Nanobody mutations against a TIGR01244 family phosphatase

Target, a TIGR01244 family phosphatase from Oceanospirillales (possibly one domain of it): MKYQALSPRYAVAPQIEPQDVTTIKSDGFSIVICNRPDGEVDGQPSADSIRAACEEAGLTFEFCPMTGPNADPADVARLRELLQGESKIFAYCRTGNRSSVFYQLAQE

Starting nanobody, numbered sequentially rather than by an antibody scheme: QVQLQESGGGLVQAGGSLRLSCAASGSSIRNDILGWYRQAPGKQREFVAISYKTIRVYAGSVKGRFTISRDNAKNTVYLQMNSLEPEDTAVYYCNVERGPDLYWGQGTQVTVSA

Every structure and outcome here reflects how a prediction model sees the interface, and none comes from an experiment.

1. The first mutant changes Y to G at position 52 in the nanobody's CDR2 and L to M at position 102 in CDR3. Y52 rests on target P69 and V101, and L102 on target R94 and T95. The pair is predicted to be harmful, and the starting design remains the baseline. The model no longer places the nanobody with confidence. Loss of the aromatic ring is a plausible cause, but neither mutation is tested alone.

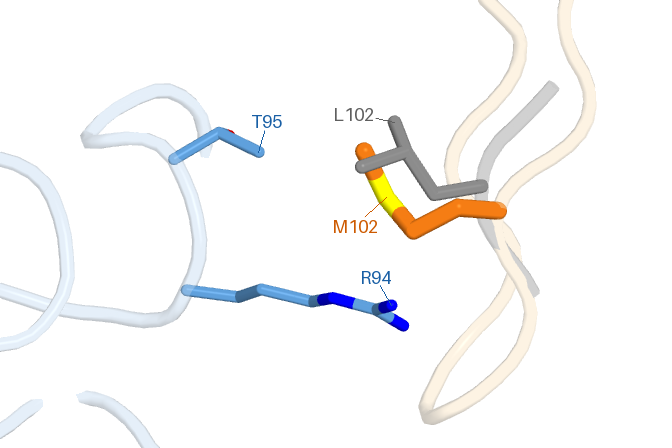
L to M at position 102 beside target R94 and T95, with the old side chain gray, the new one orange and target residues blue. In every panel, a dashed line is a polar contact in that particular model; the discussion ignores those that don't recur across predictions.

2. In CDR1, I to T at position 33 alters a side chain nestled among target P69, N97, R98 and V101. By the model, this mutant is less likely to bind. No reliable binding mode emerges. Threonine keeps the branched shape but is smaller and polar, so it probably covers the proline and valine less well.

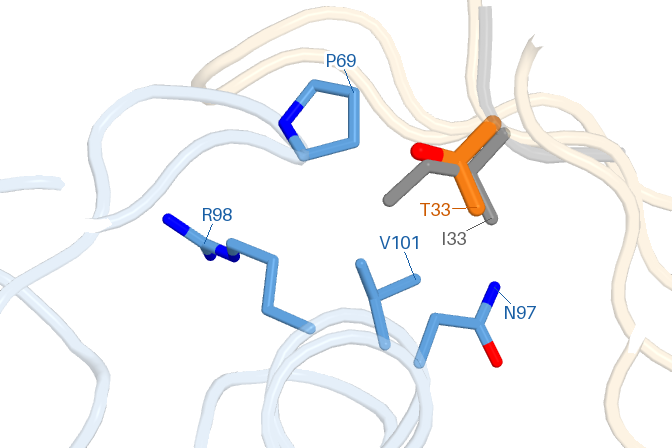
I to T at position 33, with target P69, N97, R98 and V101.

3. N to A at position 31, also in CDR1, trims a residue that only grazes target P69. The mutation is predicted to be harmless, but it brings no gain and is not kept. Alanine grazes the same proline, which suggests that the amide contributes little.

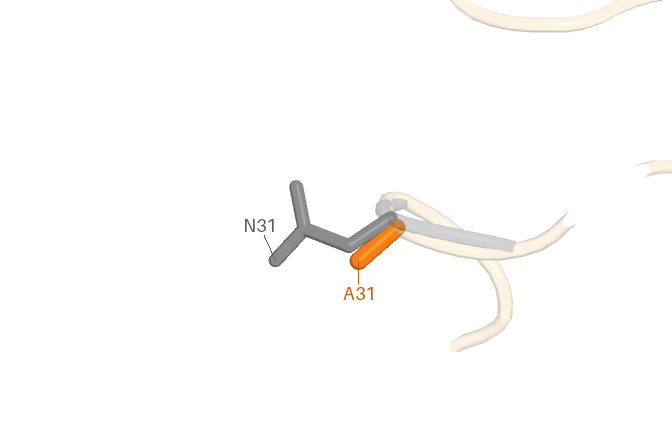
N to A at position 31, with no target residue near enough to be drawn.

4. Two CDR3 mutations come together: E to D at position 97 and L to Q at position 102. Nanobody E97 hydrogen-bonds to target T95 and N97 and forms a salt bridge with target R98, while L102 lies against target R94 and T95. The combination is predicted to strengthen binding and becomes the baseline. D97 gives up the salt bridge but keeps both hydrogen bonds and sits against target N97. Q102 retains the contact with target R94, and nanobody P100 now meets target E40. A shorter acid may let the loop settle closer, and glutamine may suit these polar surroundings, though the credit cannot be divided between them.

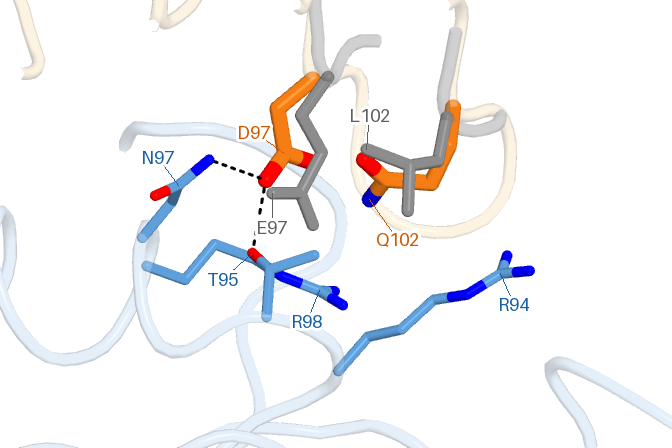
E to D at position 97 and L to Q at position 102, with target R94, T95, N97 and R98.

5. At the base of CDR3, N to P at position 95 replaces a residue that hydrogen-bonds to target N97. This is predicted to be severely damaging, and the complex becomes uncertain. Proline has no side-chain amide to make that bond, and it may also distort the strand leading into the loop.

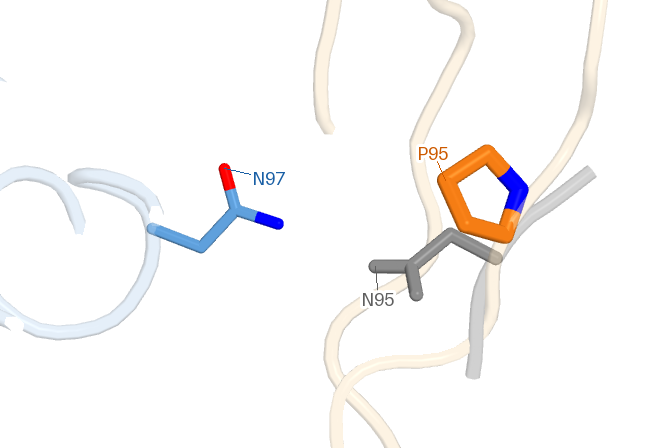
N to P at position 95, with target N97.

6. This mutant combines I to W at position 50 in CDR2 with G to D at position 99 in CDR3. I50 presses on target N97, and G99 lightly brushes target E40, R94 and R98. The model finds the mutant far less likely to bind and offers no dependable placement. Tryptophan may be too bulky, or aspartate may restrict the loop and repel target E40; either could account for the result.

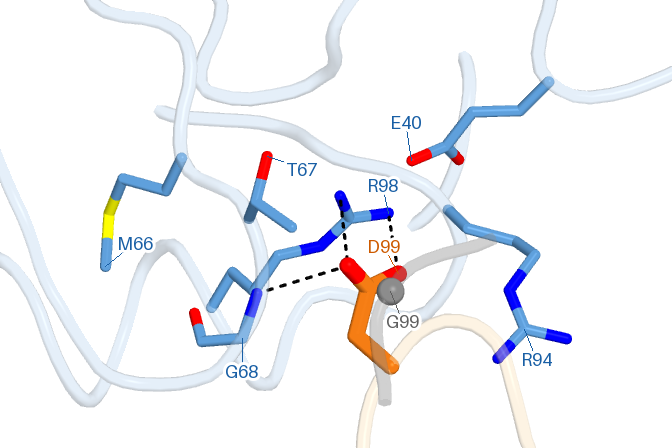
G to D at position 99, with target E40, M66, T67, G68, R94 and R98.

7. Y to D at position 52 exchanges a ring that, in the baseline, covers target P69 and V101 and also hydrogen-bonds to target N70. Binding is predicted to weaken sharply. With no trustworthy structure to inspect, the likely explanation is that a short, charged side chain makes a poor partner for two nonpolar residues.

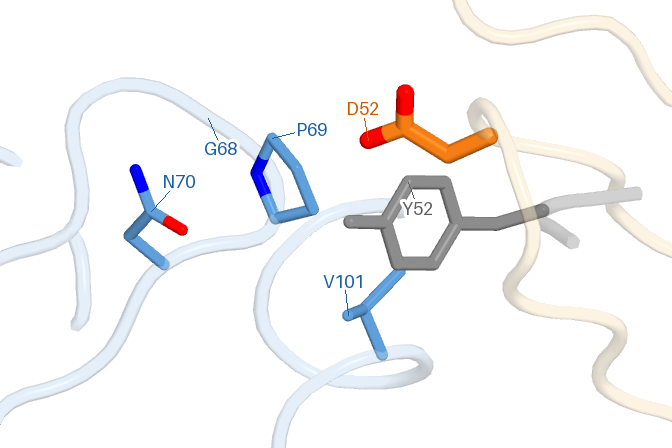
Y to D at position 52, with target G68, P69, N70 and V101.

8. Within CDR2, Y to I at position 52 is paired with V to L at position 57. Y52 contacts target P69, N70 and V101, while V57 sits against target L6, S100 and Q104. Together they are predicted to be very harmful, leaving the nanobody's placement unresolved. Both replacements are hydrophobic, so shape or the tyrosine's hydrogen bond probably matters too, although the separate effects are unknown.

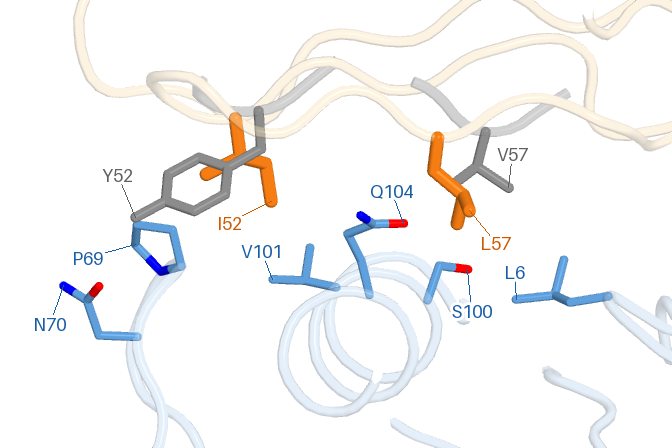
Y to I at position 52 and V to L at position 57, with target L6, P69, N70, S100, V101 and Q104.

9. I to P at position 55 changes a CDR2 residue that leans on Q104 and L105 in a target helix. The mutant is much less likely to bind, according to the model, which cannot settle on an interface. Proline plausibly shortens the reach toward the helix while also constraining the CDR2 backbone.

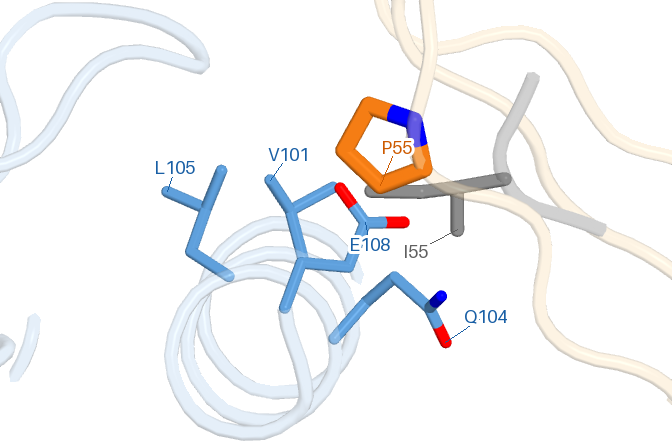
I to P at position 55, with target V101, Q104, L105 and E108.

10. I to N at position 50 puts an amide where isoleucine rests against target N97. The mutation is predicted to weaken binding. Its contacts cannot be read with confidence. Two asparagines could in principle hydrogen-bond, but this spot appears to prefer a nonpolar surface from the nanobody.

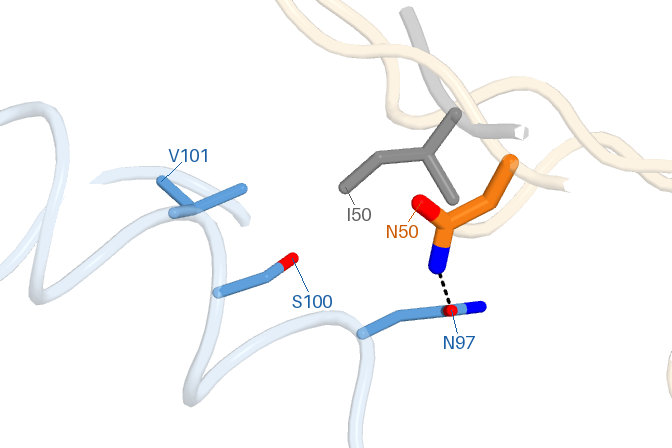
I to N at position 50, with target N97, S100 and V101.

11. V to A at position 57 shortens the side chain that touches target L6, S100 and Q104. It is predicted to be highly damaging, and no convincing complex remains. Valine seems to fill a space between a target strand and helix that alanine's single methyl group cannot span.

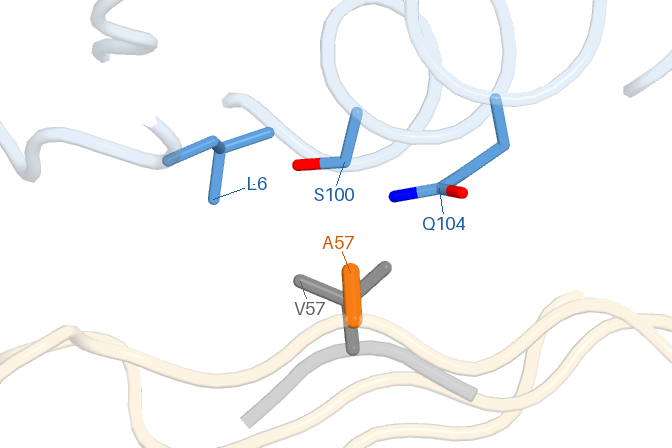
V to A at position 57, with target L6, S100 and Q104.

12. I to L at position 33 moves the branch point of the side chain lying among target P69, N97, R98 and V101. The change is predicted to be harmful, with the binding mode left in doubt. Leucine matches isoleucine in size and hydrophobicity, so this result and the earlier threonine suggest that the site needs both nonpolar bulk and a particular shape.

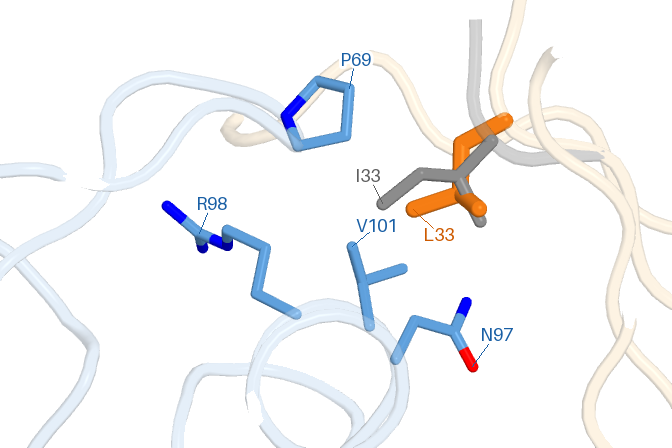
I to L at position 33, with target P69, N97, R98 and V101.

13. Here A to G at position 59 in CDR2 accompanies G to T at position 99 in CDR3. Both original residues make only glancing contacts, A59 with target Q4 and G99 with target E40, R94 and R98. The model rates this mutant less likely to bind. G59 still skims target Q4, and T99 skims target E40, T67 and R98. Farther away, nanobody I33 loses contact with target R98 and V101, and Y52 also parts from V101. One or both mutations may shift the nanobody enough to loosen its hydrophobic contacts.

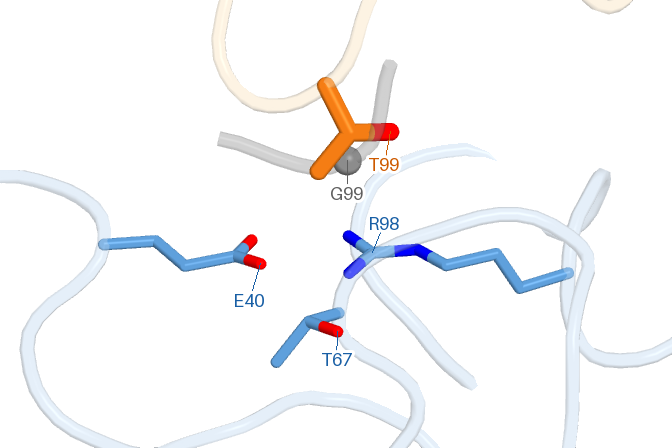
G to T at position 99, with target E40, T67 and R98.

14. I to T at position 50 is combined with R to I at position 98 in CDR3. I50 touches target N97, whereas the nanobody's R98 has no consistent partner on the target. A large loss of binding is predicted, and the modelled arrangement is unreliable. A polar residue at position 50 may be unsuitable, as asparagine appears to be, and the arginine may help to shape CDR3. This mutant cannot distinguish the two possibilities.

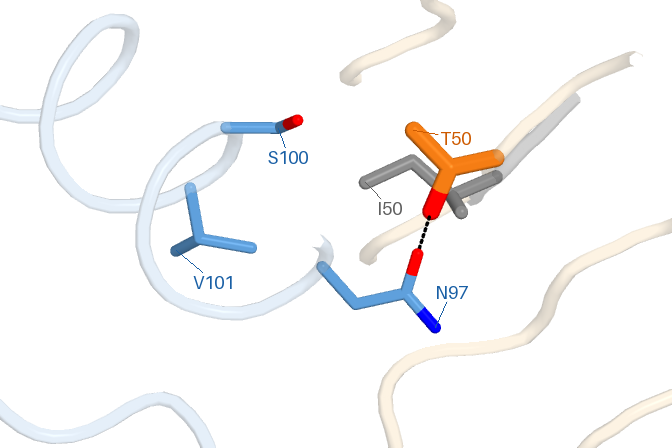
I to T at position 50, with target N97, S100 and V101.

15. L to A at position 34 shrinks a CDR1 residue that makes no lasting contact with the target. The mutation is predicted to be helpful, and it joins D97 and Q102 in the baseline. Alanine makes no lasting contact either, so the contacts do not explain the gain. A small adjustment of neighboring I33 is conceivable but speculative.

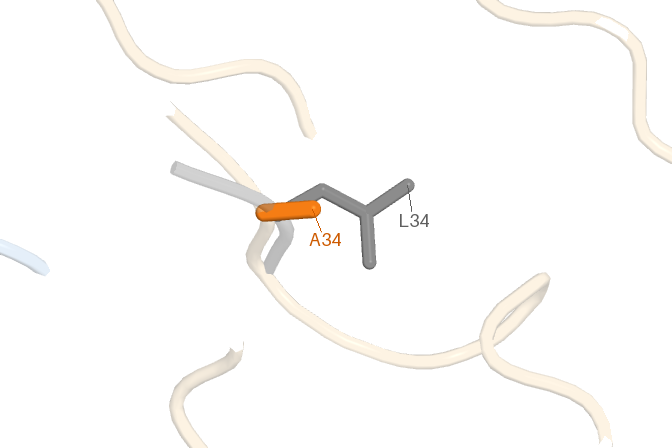
L to A at position 34, with no target residue close enough to be shown.

16. Y to R at position 52 places a long, positive side chain where tyrosine meets target P69 and V101 and hydrogen-bonds to target N70. This is predicted to be strongly damaging, and the model finds no well-defined interface. Arginine offers length and hydrogen-bond donors, but like every other replacement tried here it lacks the aromatic ring that probably suits this patch.

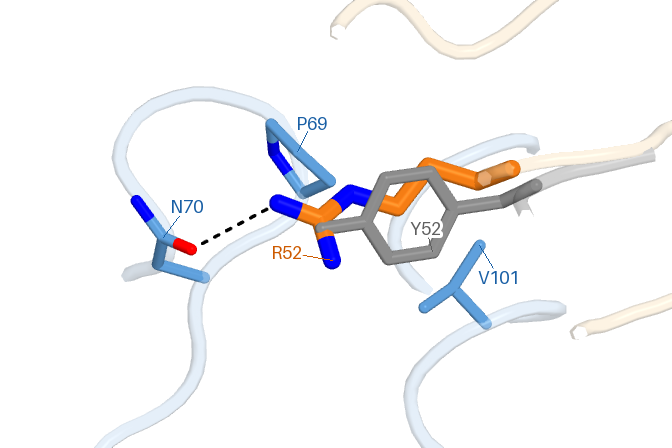
Y to R at position 52, with target P69, N70 and V101.

17. P to R at position 100 changes a CDR3 residue that lies against target E40 and hydrogen-bonds through its backbone to target R94. The mutation is predicted to be highly advantageous and is carried forward. R100 preserves both contacts and adds a hydrogen bond to the backbone of target G39. Its longer reach is a likely reason, and its positive charge may also suit the acidic E40, although no salt bridge is seen.

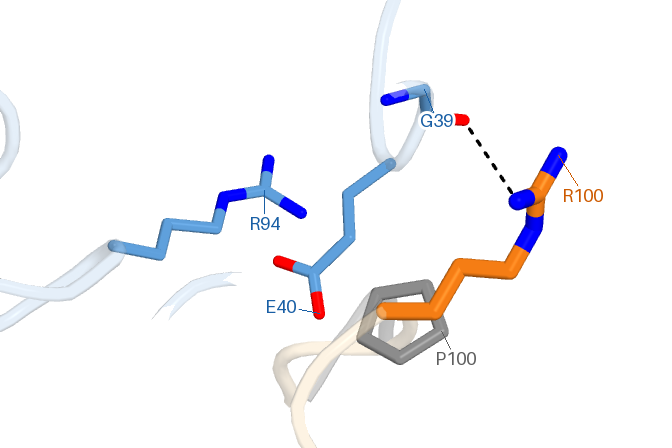
P to R at position 100, with target G39, E40 and R94.

The best design overall is mutant 17, which the model considers far more likely to bind than the starting nanobody and places on the target with confidence. It carries L to A at position 34, E to D at position 97, P to R at position 100 and L to Q at position 102.

Final sequence: QVQLQESGGGLVQAGGSLRLSCAASGSSIRNDIAGWYRQAPGKQREFVAISYKTIRVYAGSVKGRFTISRDNAKNTVYLQMNSLEPEDTAVYYCNVDRGRDQYWGQGTQVTVSA

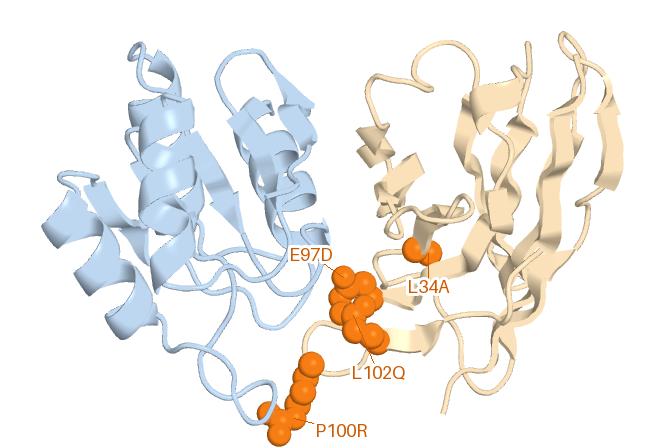
The whole final complex, with the target pale blue, the nanobody pale orange and the side chains that differ from the start as orange spheres.

The predictions favor a binder that fits closely shaped, mostly nonpolar side chains against the target's helical surface from N97 to L105 and the adjacent P69. On this nanobody, that means isoleucine at position 33 and tyrosine at 52 over target P69 and V101, with the tyrosine also bonding to target N70. It also means isoleucine at 50 against target N97, isoleucine at 55 against target Q104 and L105, and valine at 57 among target L6, S100 and Q104. Framework F47 adds a contact with target Q4, though its importance is untested.

Beside this patch, the model prefers polar partners. Target N97 hydrogen-bonds with nanobody Y37, N95 and D97, and D97 also reaches target T95. The short acid at position 97 and glutamine at 102 are supported only as a pair. Arginine at 100, reaching the target's G39 and E40 loop, gives the largest predicted gain, and alanine at 34 is favored for reasons that remain unclear.

The predictions argue against replacing Y52, putting small polar residues at positions 33 or 50, shortening V57, or introducing proline at 55 or 95. Even leucine at 33 is disfavored. Glycine is the safer choice at 99, although its replacements appear only alongside other mutations, while position 31 is predicted to tolerate alanine.